# Side chains at the interface of a BrnT toxin minibinder

The surface this binder covers on its target, a BrnT family toxin from Oxalobacteraceae, spans a helix near the end of the chain, neighbouring strands and loops. It mixes charged side chains, greasy patches and exposed backbone. The 88-residue minibinder meets it with an opening loop and two helices. All structures and binding changes here are computed, not measured.

Target: MQITFDPEKDKLNRRKHGVSLSRAMDFEWEHAVTWLDQRFEYGESRVCALGMIGVRLHFMAFVEKRGVLRIISLRKANVNEERRYAETT

Starting binder: SDINLDFNLELLRALAEKAAKTDSIRKIEHWKDHFEKVLVKVVRVGIEDPEIRRRLIEFLEEQIEKPDLVEEFREIAIKELEALRRAQ

A model of the two together, with the target as the first chain:
Amino acid sequence: MQITFDPEKDKLNRRKHGVSLSRAMDFEWEHAVTWLDQRFEYGESRVCALGMIGVRLHFMAFVEKRGVLRIISLRKANVNEERRYAETT
Amino acid sequence: SDINLDFNLELLRALAEKAAKTDSIRKIEHWKDHFEKVLVKVVRVGIEDPEIRRRLIEFLEEQIEKPDLVEEFREIAIKELEALRRAQ
């Protein structure tokens, strides 16, 4: 599975959330919780995920198409997302 | 450190409790893998941070004493507790 992202969106994500989209390469998919976003772009699936990067839980939004993940946003999870993750995994 | 210790301890407890309540070998193995990966990373932080280390030792001592803890989880907890004690 290949990861890609727009450098301009990476700059925006760093400014908004203090996290580079490149950190998606360290995301622990094996224990991630995923779900579909009800909003989706034409011809593409939009997915949300909660998963660990190091010792901190993160929220990620991405589009998956033909085995390539285009990362839209990445940020530290909030307390409600932490609770959800602990309950669901 | 960027650690949220309360969350990590809550997660470790949840994984151990879920494993103790099932007969599914596959689920136990899945939760054990998750538990070990989380615990190893948190312990690395505790080796360098005395307050986090103290809280981790207390947590692991509590877990090891639970009669229903799955044996492989106890073994992992004992191993990591020893590593933390050596760092004191």

Each variant makes one or two swaps in the parent, the best binder so far.

1. Is the binder worse after swapping lysine 18 to leucine and lysine 41 to glutamine? Yes, it is predicted to bind far worse, with no reliable pose. In the parent, Lys18 on the first helix hydrogen-bonds to the backbone of target Ala86, while Lys41 on the second forms a salt bridge with target Glu28. Leucine's side chain cannot hydrogen-bond and glutamine is uncharged, so either could be responsible.

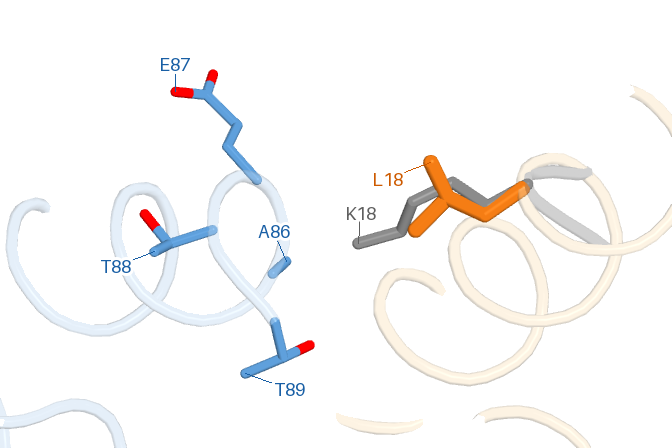
Lysine 18 to leucine, overlaid on the parent's pose near target Ala86 to Thr89, with the old side chain gray, the new one orange and the target blue. Here and below, any dashes link polar atoms that lie close in one sampled model; the text counts only contacts that most of the models share.

2. Does the isoleucine 25 to proline variant hold onto the target as well as before? Yes, and the prediction is better still. Neither side chain at this second-helix position makes steady contact with the target, though binder Glu10 now rests against target Ala86. Proline may subtly reposition the helix, but the contacts leave the cause open. This variant becomes the parent.

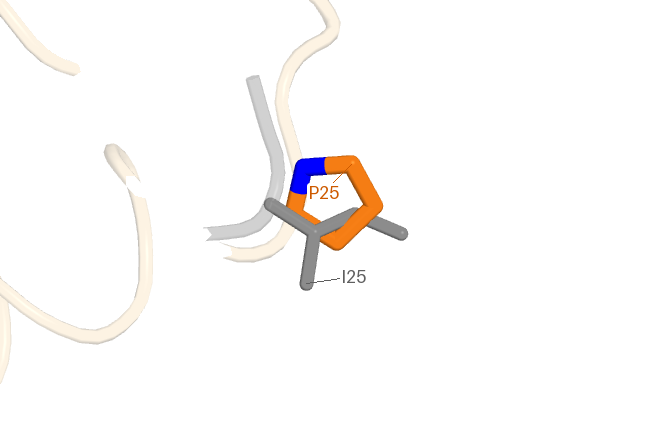
Isoleucine 25 to proline, with no target residue close enough to draw.

3. Would skipping aspartate 2 to glutamine with glutamate 10 to aspartate mean missing a better binder? No, predicted binding falls sharply and the placement becomes uncertain. Asp2, in the binder's opening loop, pairs with target Arg56 and Lys76, and glutamine lacks the charge for that. The shorter Asp10 might also struggle to reach target Ala86.

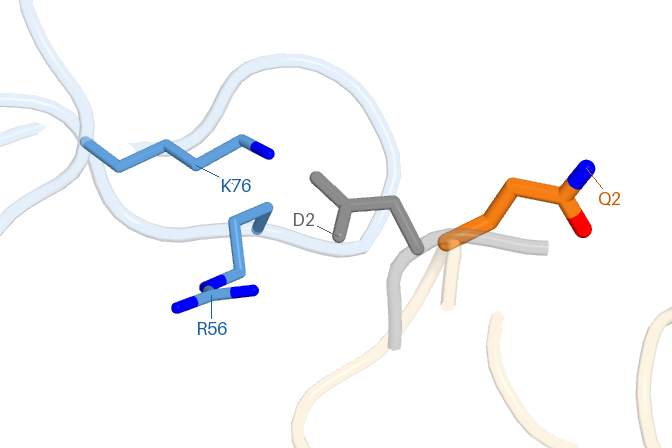
Aspartate 2 to glutamine, overlaid on the parent's pose beside target Arg56 and Lys76.

4. Does asparagine 4 to glutamate count as a gain in binding? No, the model predicts a large loss. Asn4, also in the opening loop, lies against target Arg56 and hydrogen-bonds to target Glu82. Glutamate gains a salt bridge with the arginine, but replaces the hydrogen bond with two negative charges close together. That trade probably costs more than the new bridge returns.

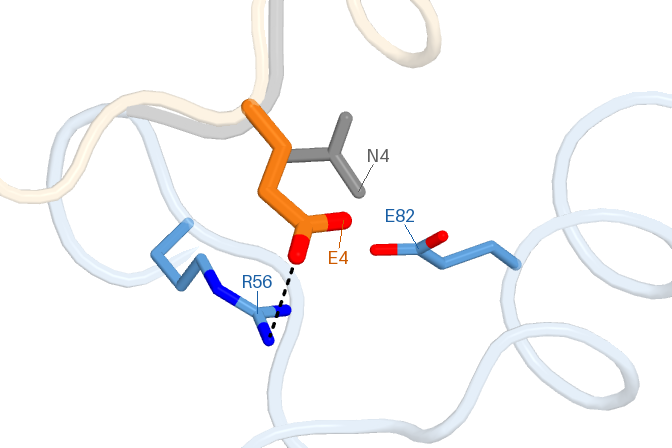
Asparagine 4 to glutamate, with target Arg56 and Glu82.

5. Would aspartate 2 to tryptophan bind more weakly or more strongly than the parent? Much more weakly, the model suggests. Both salt bridges, to target Arg56 and Lys76, disappear, and the bulky ring finds no lasting contact in their place. Binder Lys18 also loses its bond to target Ala86. This single swap suggests that a small acid suits the two positive charges.

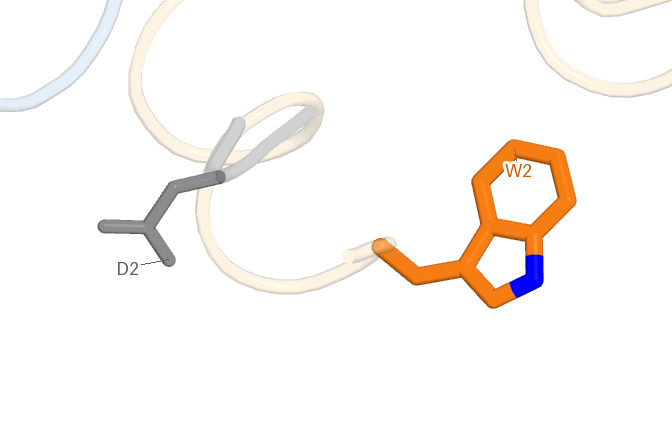
Aspartate 2 to tryptophan, with the parent overlaid on the new pose and no target residue near enough to draw.

6. Do lysine 18 to phenylalanine and histidine 34 to phenylalanine make a worse binder? Yes, far worse in the prediction, which settles on no clear pose. The parent's Lys18 bonds to the backbone of target Ala86, Glu87 and Thr89. Its His34, on the second helix, nestles against target His31, Tyr85 and Thr89 and hydrogen-bonds to the tyrosine. Phenylalanine offers none of these hydrogen bonds, though the two losses cannot be separated.

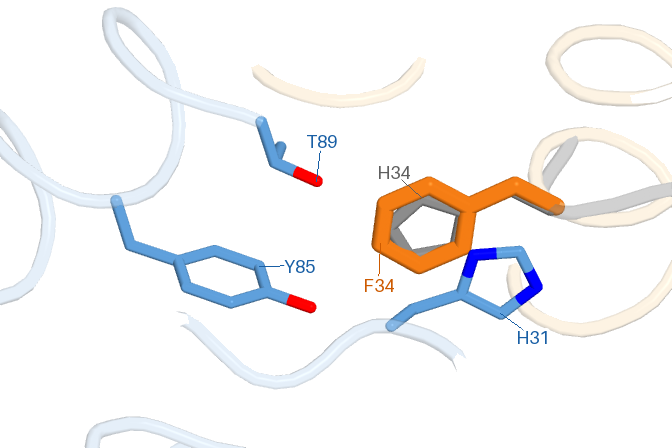
Histidine 34 to phenylalanine, overlaid on the parent's pose among target His31, Tyr85 and Thr89.

7. With phenylalanine 7 to proline and leucine 11 to methionine, does the binder hold on as well? No, its predicted hold is much poorer, with no trustworthy pose. On the parent's first helix, Phe7 covers target Met52, Leu57, Glu82 and Tyr85, and Leu11 meets target Tyr85 and Ala86. Proline could disturb that helix, or flexible methionine could fit less snugly than leucine.

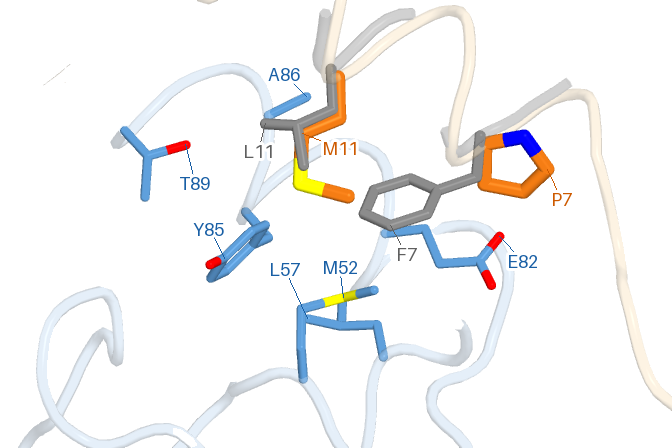
Phenylalanine 7 to proline and leucine 11 to methionine, with target Met52, Leu57, Glu82, Tyr85 and Ala86.

8. Is a better binder missed by passing over phenylalanine 7 to methionine with lysine 37 to tyrosine? No, computed binding drops steeply. Met7 keeps only Glu82 among the ring's target partners. On the second helix, Tyr37 gives up lysine's salt bridge with target Glu30, instead bonding to target Glu28 and touching it, His31 and Met52. Binder Asp33 also loses its bond to target His31. The new contacts apparently do not make up for the old.

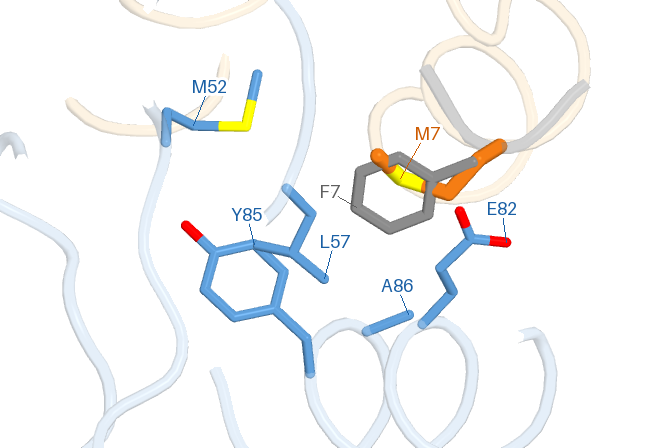
Phenylalanine 7 to methionine, with target Met52, Leu57, Glu82 and Tyr85.

9. Should aspartate 2 to glutamate with aspartate 33 to asparagine be considered a gain? No, it is a large predicted loss. The longer Glu2 still pairs with target Lys76 but misses Arg56, so charge alone may not suffice. On the second helix, Asn33 removes a like-charge encounter with target Glu30, but also loses aspartate's hydrogen bond to target His31. Either change could matter.

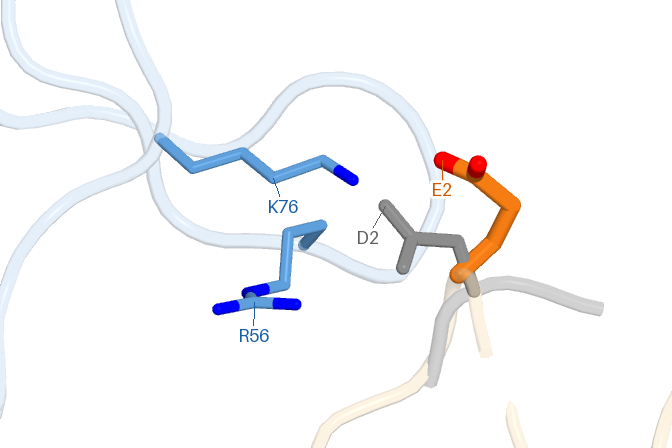
Aspartate 2 to glutamate, beside target Arg56 and Lys76.

10. Would lysine 18 to glutamate with aspartate 33 to leucine bind more weakly or more strongly? Far more weakly, by prediction, and no dependable pose emerges. Backbone oxygens at the end of the target's helix favor a positive donor like lysine, which an acid cannot replace. Leu33, meanwhile, cannot hydrogen-bond to target His31.

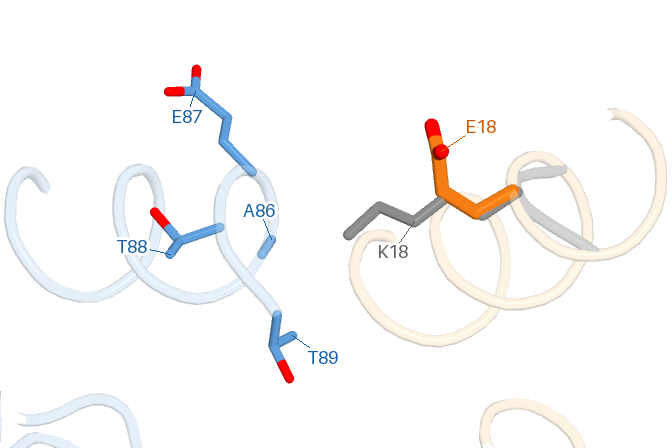
Lysine 18 to glutamate, overlaid on the parent's pose near target Ala86 to Thr89.

11. Is the binder worse with phenylalanine 7 to tyrosine and aspartate 33 to asparagine? Yes, modelled binding is far worse and the pose is unresolved. Tyrosine adds a polar hydroxyl to a ring lying near greasy target Met52 and Leu57. But Asn33 also appears in variant 9, so the tyrosine cannot be singled out.

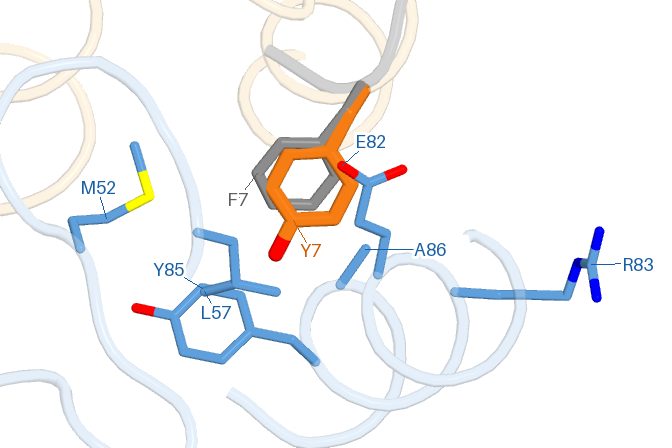
Phenylalanine 7 to tyrosine, overlaid on the parent's pose near target Met52, Leu57, Glu82 and Tyr85.

12. Does the binder hold on as well after asparagine 8 to threonine and glutamate 10 to tyrosine? Yes, and it is expected to hold better. On the first helix, Thr8 only grazes target Val55, whose backbone asparagine had bonded. Tyr10 lies against target Ala86 as glutamate did, perhaps offering a better surface for that small nonpolar residue. Binder Asp2 adds a backbone hydrogen bond to target Arg56, while binder Phe7 leaves target Met52. The swaps share the credit, and both pass into the new parent.

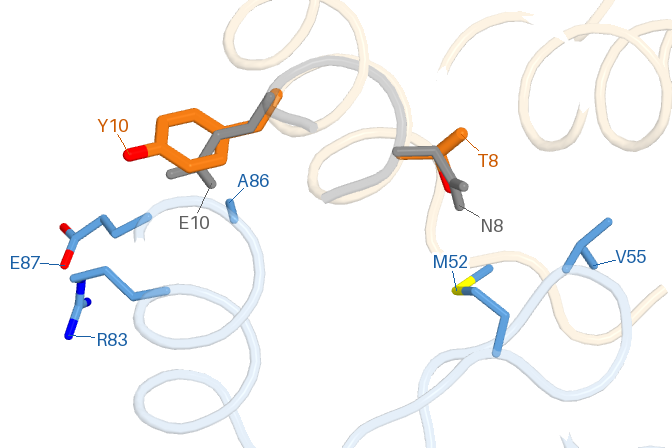
Asparagine 8 to threonine and glutamate 10 to tyrosine, with target Val55, Arg83, Ala86 and Glu87.

13. Would leaving out alanine 14 to valine with lysine 41 to arginine mean missing a better binder? No, predicted binding is about the same, and the parent stays. Position 14, on the first helix, just brushes target Ala86 either way. Arg41 loses the hydrogen bond to the backbone of target Gly54, but still lies against it and keeps the salt bridge with target Glu28. Preserving the charge may be enough.

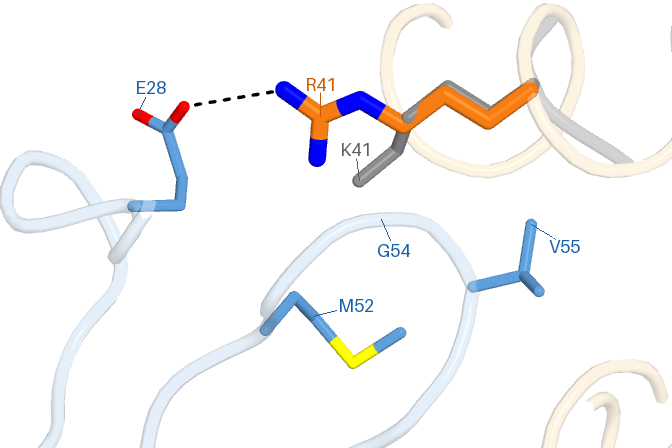
Lysine 41 to arginine, with target Glu28 and Gly54.

14. Is leucine 11 to alanine a gain in binding? No, the computed loss is large. Leucine presses against target Tyr85 and Ala86, whereas alanine scarcely reaches Ala86. Binder Lys18 also loses its bond to that residue. With only one swap involved, leucine's nonpolar bulk looks important for seating the first helix.

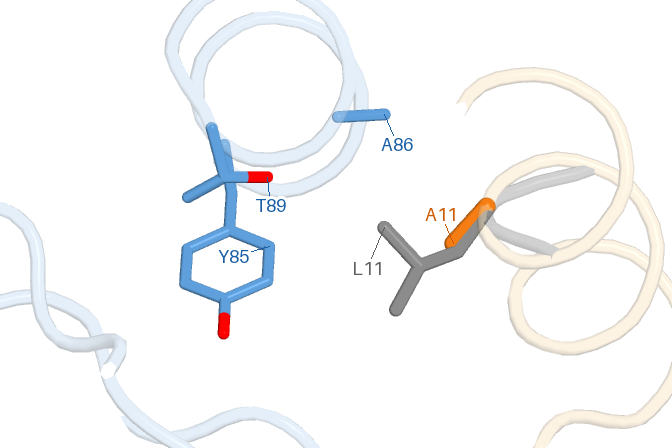
Leucine 11 to alanine, with target Tyr85, Ala86 and Thr89.

15. Would asparagine 4 to phenylalanine bind more weakly or more strongly? Much more weakly, according to the model. The ring touches target Val55 and Arg56 but cannot hydrogen-bond to target Glu82, and binder Asp2 loses both salt bridges and its backbone bond. As with glutamate here, losing the bond to Glu82 is a plausible cause, now compounded by a disturbed loop.

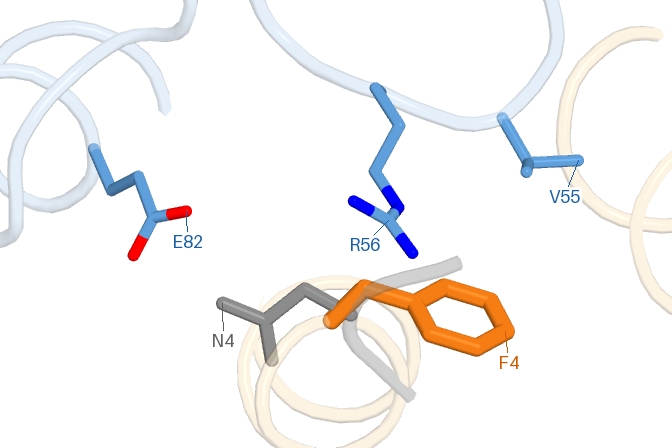
Asparagine 4 to phenylalanine, with target Val55, Arg56 and Glu82.

16. Do aspartate 2 to asparagine and leucine 11 to glutamate leave a worse binder? Yes, far worse as predicted, without a convincing pose. Asn2 removes the charge facing target Arg56 and Lys76, while Glu11 brings a charge to the nonpolar contact with target Tyr85 and Ala86. Both positions are sensitive on their own, so either could explain it.

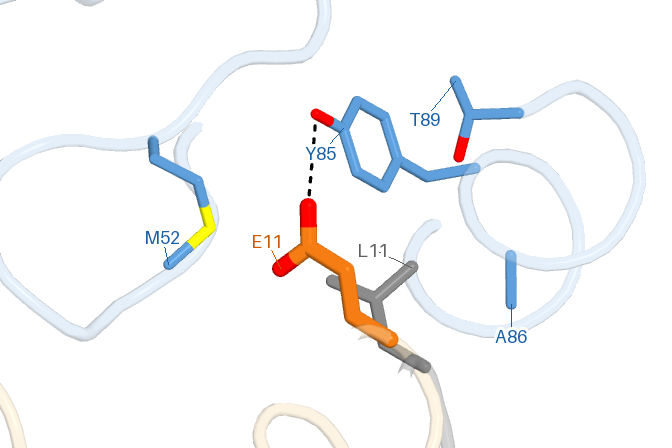
Leucine 11 to glutamate, overlaid near target Met52, Tyr85, Ala86 and Thr89.

17. Does phenylalanine 7 to glycine with histidine 30 to leucine hold on as well as before? Yes, about as well in the prediction, so the parent is kept. Gly7 abandons target Leu57 and hardly touches target Glu82. On the second helix, Leu30 only skims target His31, which histidine had packed against. The contacts do not explain this tolerance, but it cautions against blaming the earlier losses on removing Phe7.

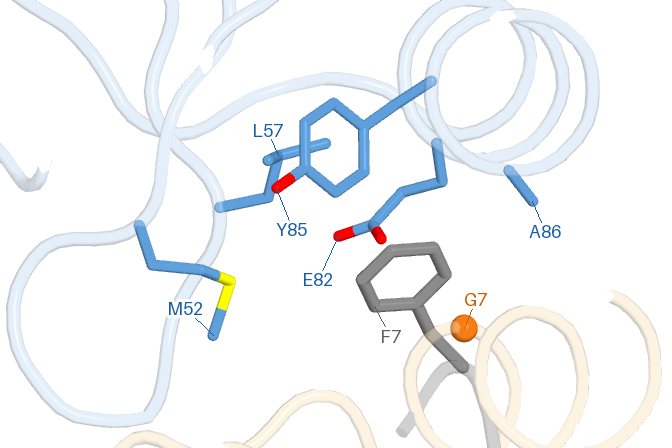
Phenylalanine 7 to glycine, with target Met52, Leu57, Glu82 and Tyr85.

The best design overall is variant 12, carrying isoleucine 25 to proline, asparagine 8 to threonine and glutamate 10 to tyrosine. It is predicted to bind far better than the starting binder, with a confidently modelled interface.

Final binder: SDINLDFTLYLLRALAEKAAKTDSPRKIEHWKDHFEKVLVKVVRVGIEDPEIRRRLIEFLEEQIEKPDLVEEFREIAIKELEALRRAQ

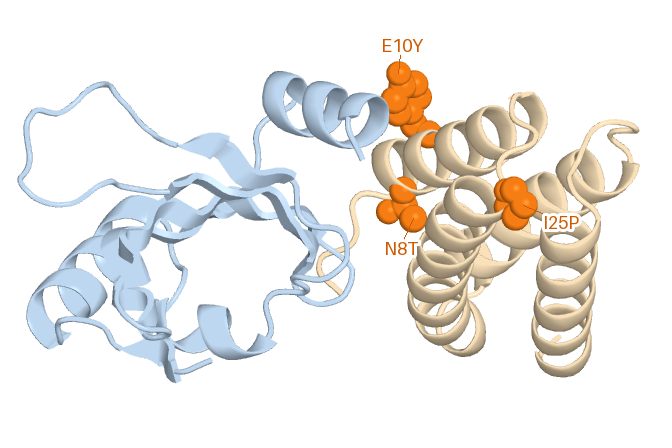
The final complex, with the target pale blue, the binder pale orange and the changed side chains as orange spheres.

So what does this target want? The predictions most clearly favor three binder residues: a short acid, Asp2, facing target Arg56 and Lys76; a small neutral amide, Asn4, bonding to target Glu82; and a sizeable nonpolar side chain, Leu11, against target Tyr85 and Ala86. They also favor Pro25, away from the interface, and Thr8 together with Tyr10.

Evidence from paired swaps is less certain. It supports keeping binder Lys18 at the end of the target's helix, Asp33 and His34 hydrogen-bonding to target His31 and Tyr85 respectively, and positive charges at 37 and 41 opposite target Glu30 and Glu28. The ring at binder position 7 appears dispensable, at least in the final design alongside Leu30.

The predictions argue against bulky rings at binder positions 2 and 4, an acid beside target Glu82, and shrinking binder Leu11. Here, extra contact is seldom worth the loss of a well-placed salt bridge or hydrogen bond.